User: A lone loop tryptophan marks the contact site on this target, a bacterial 8-oxo-dGTP diphosphatase. What does a 70-residue minibinder need there?

The target sequence is: MITTTLCYIEKDGKYLMLHRVKKHNDINEGKWIGVGGHAENQETPEECLVREVKEETGLTLTSYRFRGLVTFISNECEPELMCVFTADGFTGELIECDEGELAWVDKEEVPELPTWEGDRVFLNLLLSGEERFFSIKLKYEGSRLMEKQVNLY

The starting binder is: MELRLTPRQEALARRLARQYRGVDRDAEPGEIIRAAARMTMRDFLFAADDGDFSPEETEELMEAMERARQ

Predicted starting complex, target first:
Amino acid sequence: MITTTLCYIEKDGKYLMLHRVKKHNDINEGKWIGVGGHAENQETPEECLVREVKEETGLTLTSYRFRGLVTFISNECEPELMCVFTADGFTGELIECDEGELAWVDKEEVPELPTWEGDRVFLNLLLSGEERFFSIKLKYEGSRLMEKQVNLY
Amino acid sequence: MELRLTPRQEALARRLARQYRGVDRDAEPGEIIRAAARMTMRDFLFAADDGDFSPEETEELMEAMERARQ
């Protein structure tokens, strides 16, 4: 099982989102995601979070919360354990990201963005103001989401 | 199980290798598919999106990846 992090960085009622933009005909169909990446050997989720945010955005996180876990199961790919954070404190300035375009998006507009189907499950919890720690299972067969389970603690 | 690929799947595998740094760009197509099967679903879908794979091409790669997980 591969461990990853995902962070929604907050400022002034907005999330910092990464738009996976294709430069040509598909710009409007690109997905919007949080900032994150794979944990390296011997990293905690928090160490991975801080490193990935710095690498991708240039920001140094100073305040963040562990919001929940998402277990992605697939019969075609390696299982993923995703550690979901929000962050409301940081220093530094945004850099250009090779993986796409970084943008501050009003939280009210986020539900209208094209996102991965599974990401909507936990994103909707966060946007609804849920403060409880979540543990979510998402099971795929091929590219189709076949099962979801949500536990709140 | 011996992994067998169609010529189309071989070409798709080589395109994928240009987008995914977890495999040697000169690797054999079957090796590329086995490496892709070790990616997470989210990483694979991002790599396919970055490589401008159509939904049909993406599903064809996933068929080969499913066989590779035997």
């Amino acid at each position: 099982m591969i461990t990853t992090t995902l962070c929604y960085i907050e400022k002034d009622g907005k999330y910092l989102m990464l738009h996976r933009v294709k430069k040509h005909n598909d710009i409007n169909e690109g997905k919007w995601i949080g900032v994150g990446g794979h944990a390296e050997n011997q990293e905690t989720p928090e160490e991975c979070l801080v490193r990935e945010v710095k690498e991708e955005t240039g920001l140094t996180l100073t305040s963040y919360r562990f919001r929940g876990l998402v277990t992605f199961i697939s019969n075609e790919c390696e299982p993923e354990l995703m550690c979901v954070f929000t962050a409301d404190g940081f220093t530094g300035e945004l850099i250009e990201c090779d993986e796409g375009e970084l943008a501050w998006v009003d939280k009210e507009e986020v539900p209208e963005l094209p996102t991965w189907e599974g990401d909507r499950v936990f994103l909707n919890l966060l946007l609804s103001g849920e403060e409880r720690f979540f543990s979510i299972k998402l099971k795929y067969e091929g590219s189709r989401l076949m099962e979801k389970q949500v536990n709140l603690y | 199980m011996e992994l067998r690929l169609t010529p189309r799947q071989e070409a798709l595998a080589r395109r994928l290798a240009r987008q995914y740094r977890g495999v040697d760009r000169d690797a054999e197509p079957g090796e590329i598919i086995r490496a892709a099967a070790r990616m997470t679903m989210r990483d694979f879908l991002f790599a396919a999106d970055d490589g401008d794979f159509s939904p049909e091409e993406t599903e064809e790669l996933m068929e080969a990846m499913e066989r590779a997980r035997q």

Reply: Binder mutations can tell us, each compared with the baseline, the best design so far. Both the structures and the binding changes are computed by a model, not measured.

User: What does D to Y at position 43 do?

Reply: D43 is in the binder's third helix, with unknown contacts because the starting design has no reliable placement on the target. Computed binding goes down. The variant cannot be placed either, leaving the cause open.

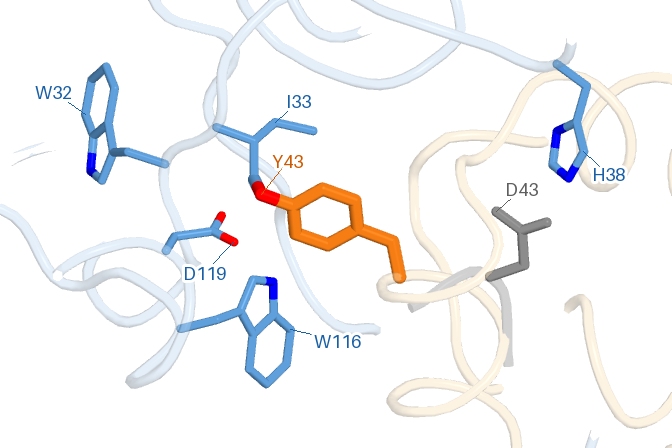
D to Y at position 43, with the old side chain gray, the new one orange and target residues, including I33, H38 and W116, blue. In every panel, a dashed line is a polar contact in that particular model; the text follows the consensus of the predictions, so the two can differ.

User: And D to L at position 43?

Reply: From the same uncertain start, this variant is predicted to bind worse, again with no dependable interface to interpret.

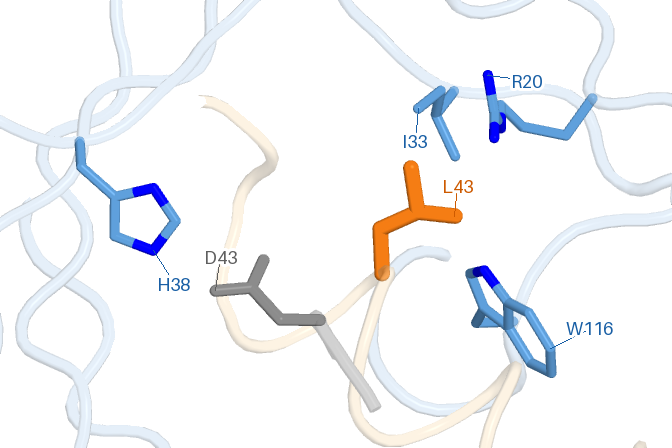
D to L at position 43, near target R20, H38 and W116.

User: What about E to L at position 59?

Reply: E59, in the fourth helix, has no assignable partners yet. Computed binding falls, and the placement remains unresolved.

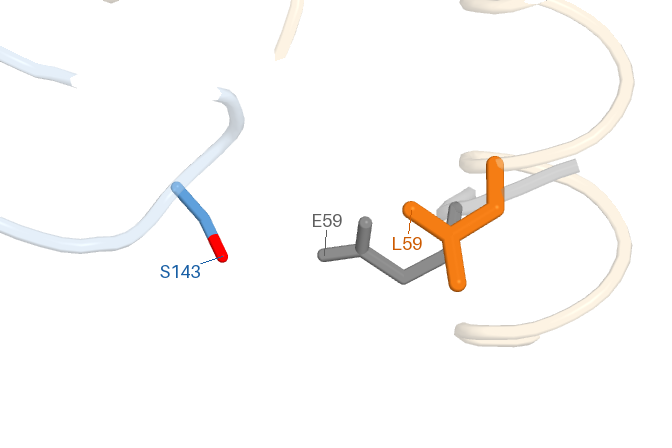
E to L at position 59, beside target S143.

User: How does A to M at position 37 fare?

Reply: A37 lies in the second helix, its contacts likewise unknown. Computed binding goes up sharply, making this the baseline. The binder now has a definite placement, with M37 hydrogen bonding to target E78, backbone to backbone. Alanine has the same backbone groups, so that bond alone doesn't explain methionine's advantage.

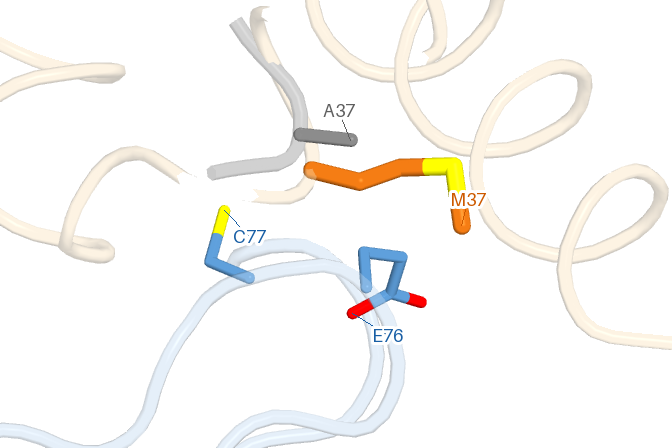
A to M at position 37, near target E76 and C77.

User: What about D to N at position 43?

Reply: In this baseline, D43 rests against target H38 and hydrogen bonds to it. The variant is predicted to bind far worse and loses its reliable placement. Asparagine is similar in size but neutral, suggesting that the carboxylate itself matters.

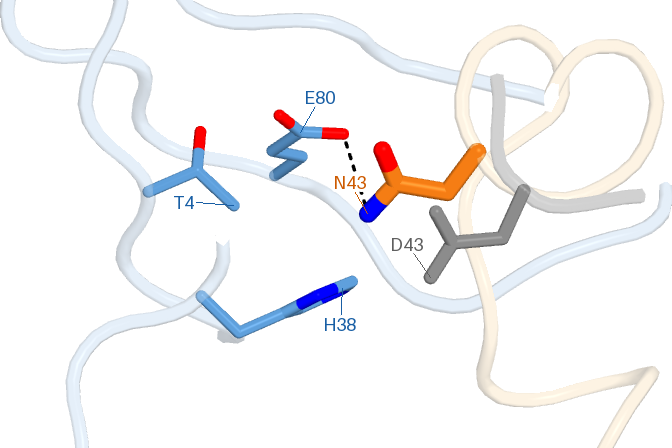
D to N at position 43, with target T4, H38 and E80.

User: And E to R at position 66?

Reply: E66, in the fourth helix, sits close to target E76, another negative charge. Computed binding rises greatly, and the mutation joins the baseline. R66 lies against E76 and forms a salt bridge, probably turning repulsion into attraction.

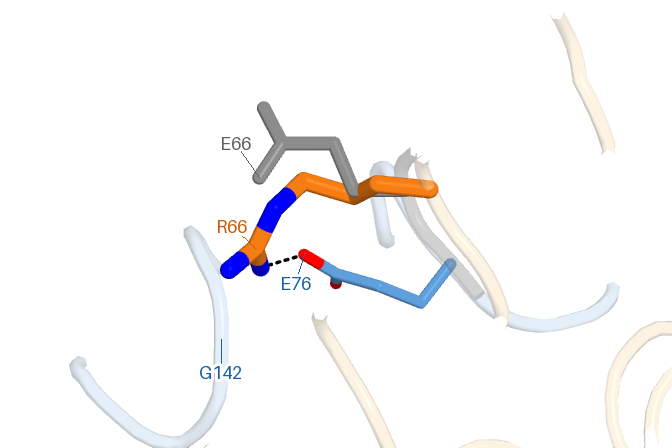
E to R at position 66, with target E76 and G142.

User: What does E to V at position 59 do?

Reply: E59 now hydrogen bonds to the side chain and backbone of target S143. This variant is predicted to bind worse. Valine makes no lasting target contact, and its side chain, like leucine's, cannot hydrogen bond, which likely explains the cost.

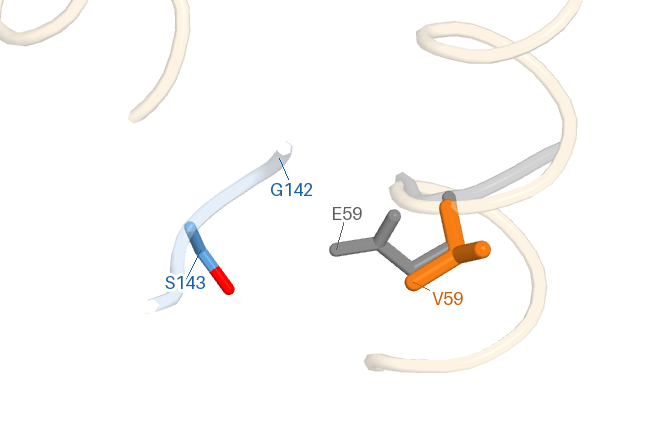
E to V at position 59, near target G142 and S143.

User: How about R to H at position 42?

Reply: R42, in the third helix, leans on target F72 and M82 and forms a salt bridge with D119. Computed binding holds about level. Histidine touches F72 and D119 and hydrogen bonds to target E80 and D119. Elsewhere, binder F46 reaches target K31, while binder M41 loses target S74 and C77. Gains and losses may cancel, and R42 stays.

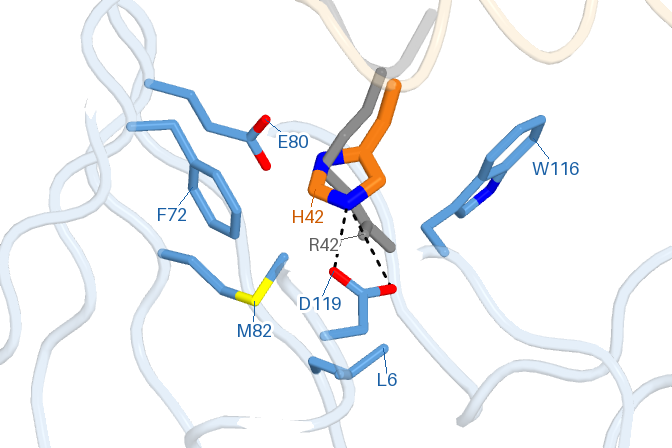
R to H at position 42, among target F72, E80, M82 and D119.

User: And T to S at position 40?

Reply: T40, in a loop, nestles against target I2 and E80. Predicted binding is essentially unchanged, so the baseline stands. Serine loses I2 but keeps E80 and hydrogen bonds to it, while binder D49 meets target W116, perhaps compensating for the missing methyl group.

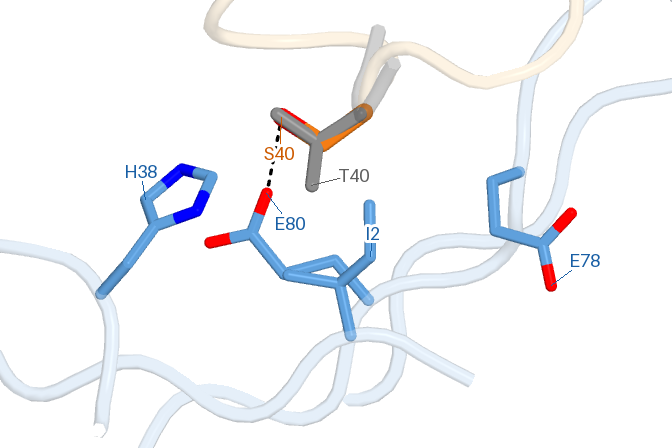
T to S at position 40, with target I2 and E80.

User: What happens with D to N at position 52?

Reply: Loop residue D52 forms a salt bridge with target K22. Computed binding hardly moves, and D52 stays. Asparagine only grazes K22, so the bridge seems to contribute little.

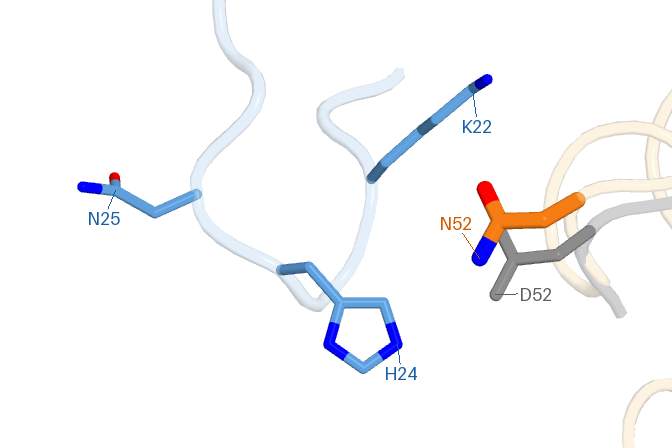
D to N at position 52, near target K22, H24 and N25.

User: What about M to W at position 41?

Reply: M41, in the third helix, sits against target S74, C77 and Y140. The variant is predicted to bind about equally and isn't kept. Tryptophan trades C77 for target W116 and S143 and hydrogen bonds to the backbone of target G142. Accommodating the bulky ring may offset its wider reach.

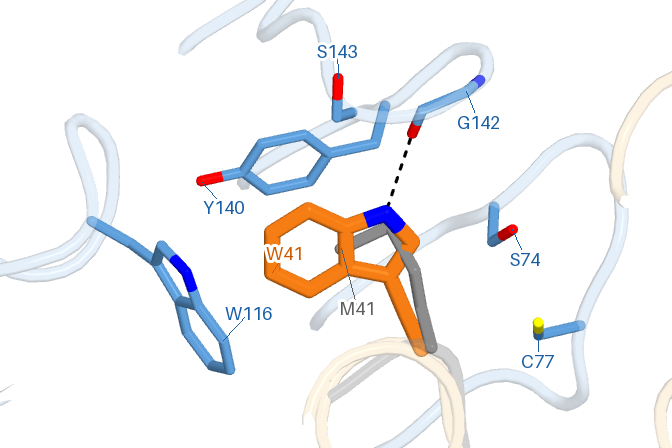
M to W at position 41, among target S74, W116, Y140 and G142.

User: And D to G at position 52?

Reply: D52 still pairs with target K22. Computed binding stays about the same, leaving the baseline as it is. Glycine merely brushes target N25, another sign that the bridge is dispensable.

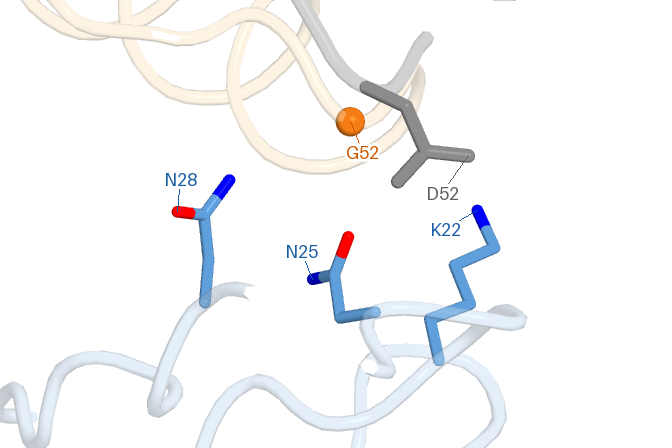
D to G at position 52, near target K22 and N25.

User: How does M to L at position 41 fare?

Reply: M41 again starts against target S74, C77 and Y140. This variant is predicted to bind better and becomes the baseline. Leucine touches the same residues, so new partners aren't the explanation. It may fit this patch more neatly, being less flexible than methionine and smaller than tryptophan.

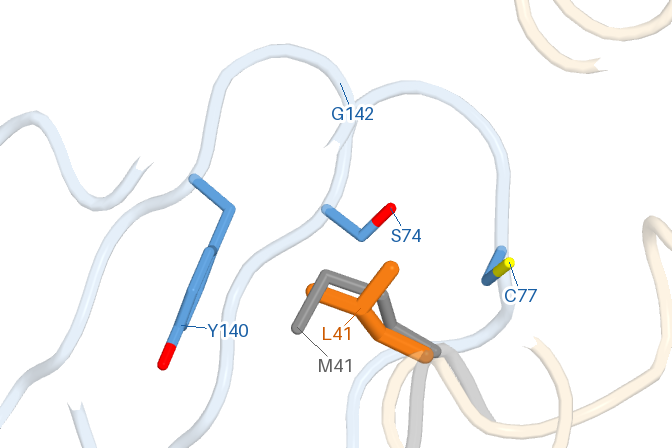
M to L at position 41, with target S74, C77 and Y140.

User: What about V to L at position 23?

Reply: V23 is in a loop without persistent target contact. There is little change in computed binding, and V23 stays. Leucine finds no partner either, although binder L45 now meets target S143.

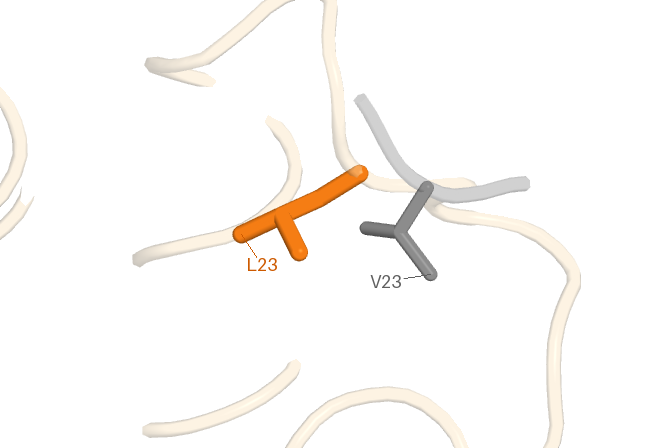
V to L at position 23, with no target residue near enough to draw.

User: And M to F at position 37?

Reply: M37 makes its backbone hydrogen bond with target E78. Computed binding goes down, so methionine stays. Phenylalanine keeps that bond, and binder L45 gains contact with target S143. Binder R69 settles against target E76 but loses its hydrogen bond to the backbone of target N75. The ring may shift the interface unfavorably, though the contacts don't settle it.

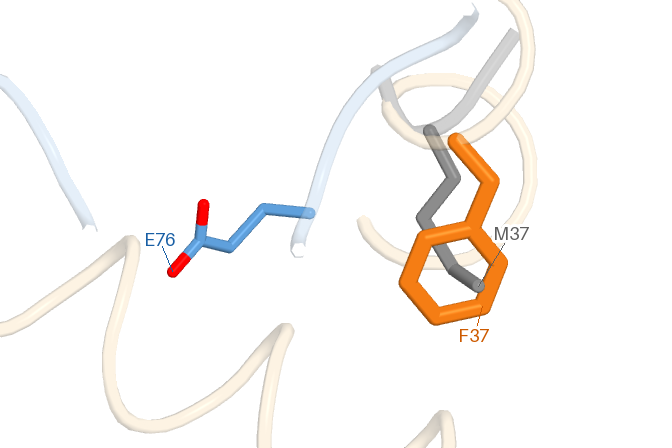
M to F at position 37, near target E76.

User: What does S to T at position 54 do?

Reply: S54, in a loop, has no stable target partner. The variant is predicted to bind much as before and isn't retained. Threonine has no partner either, so its extra methyl probably has nothing to engage.

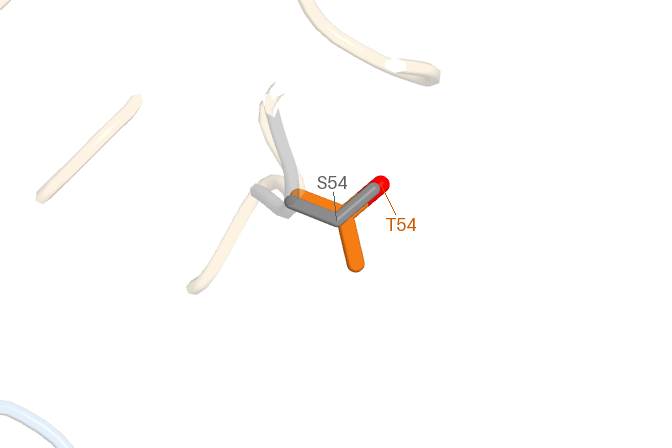
S to T at position 54, with no target residue within drawing range.

User: How about D to E at position 49?

Reply: D49, in the third helix, forms a salt bridge with target K22. Computed binding is roughly steady, and D49 stays. Glutamate instead lies against target K31 and pairs with its charge, while hydrogen bonding to K22 through its own backbone. One lysine apparently serves as well as the other.

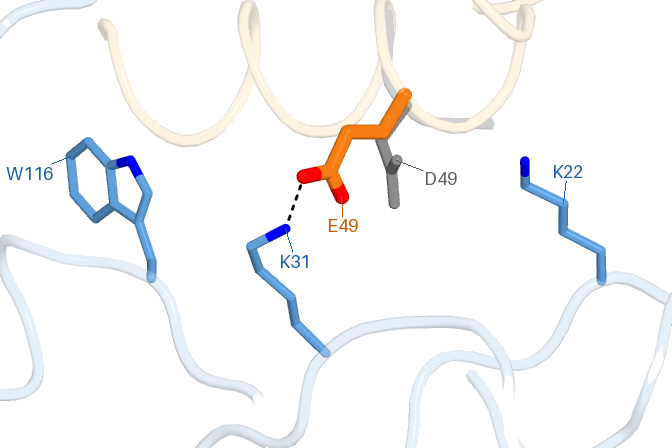
D to E at position 49, with target K22, K31 and W116.

User: What about D to Y at position 43 on the current baseline?

Reply: Here D43 hydrogen bonds to target H38. Computed binding drops steeply, and the variant has no trustworthy placement. As with leucine and asparagine, losing the carboxylate is a plausible cause.

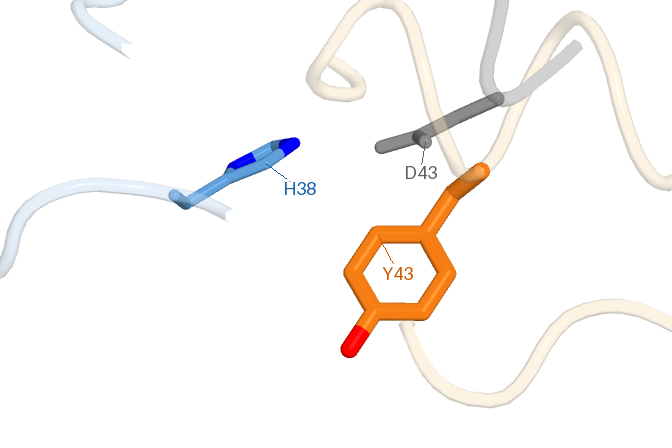
D to Y at position 43, overlaid on the earlier design's pose beside target H38.

User: And M to L at position 62?

Reply: M62, in the fourth helix, touches target E76, G142 and S143. Predicted binding is about the same, so M62 stays. Leucine keeps those partners and seems an adequate substitute, although binder D52 loses a hydrogen bond to target H24.

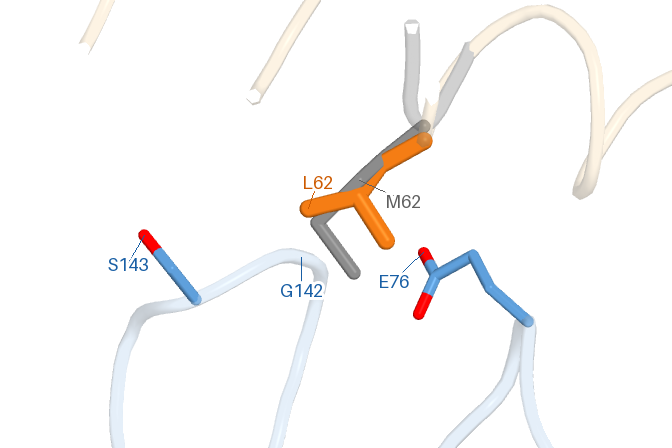
M to L at position 62, with target E76, G142 and S143.

User: Which design comes out best overall?

Reply: The one combining M37, L41 and R66. It has a confidently modelled interface and is predicted to bind far better than the start.

Its sequence is: MELRLTPRQEALARRLARQYRGVDRDAEPGEIIRAAMRMTLRDFLFAADDGDFSPEETEELMEAMRRARQ

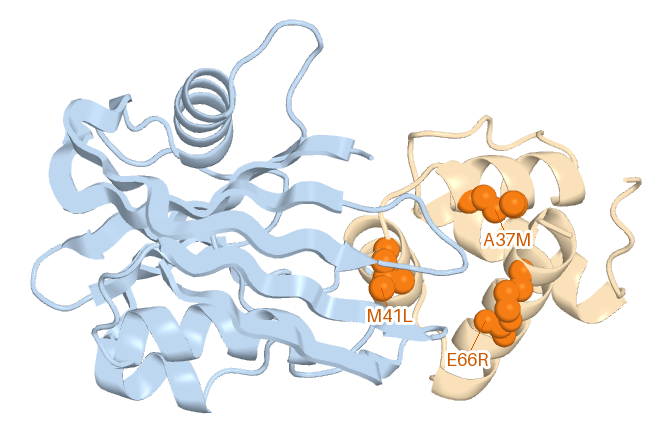
The final complex, with the target pale blue, the binder pale orange and side chains that differ from the start as orange spheres.

User: So what does this target want from a binder?

Reply: The predictions favor an interface carried by the binder's third and fourth helices. They prefer aspartate at 43 facing target H38, leucine at 41 against target S74, C77 and Y140, arginine at 66 opposite target E76, and glutamate at 59 hydrogen bonding to target S143. At 37, where the backbone meets target E78, methionine outranks alanine and phenylalanine for unclear reasons.

Binder L45 and F46 cover the target's loop tryptophan, W116, and binder D50 pairs with target R20, though no variant tests these positions. Positions 23, 40, 42, 49, 52, 54 and 62 tolerate the mutations tried without predicted gain.

The predictions argue against replacing the binder's D43, putting a nonpolar side chain at 59, or setting a negative charge at 66. Extra bulk at 41 reaches more of the target without raising computed binding, so fit appears to matter more than size there.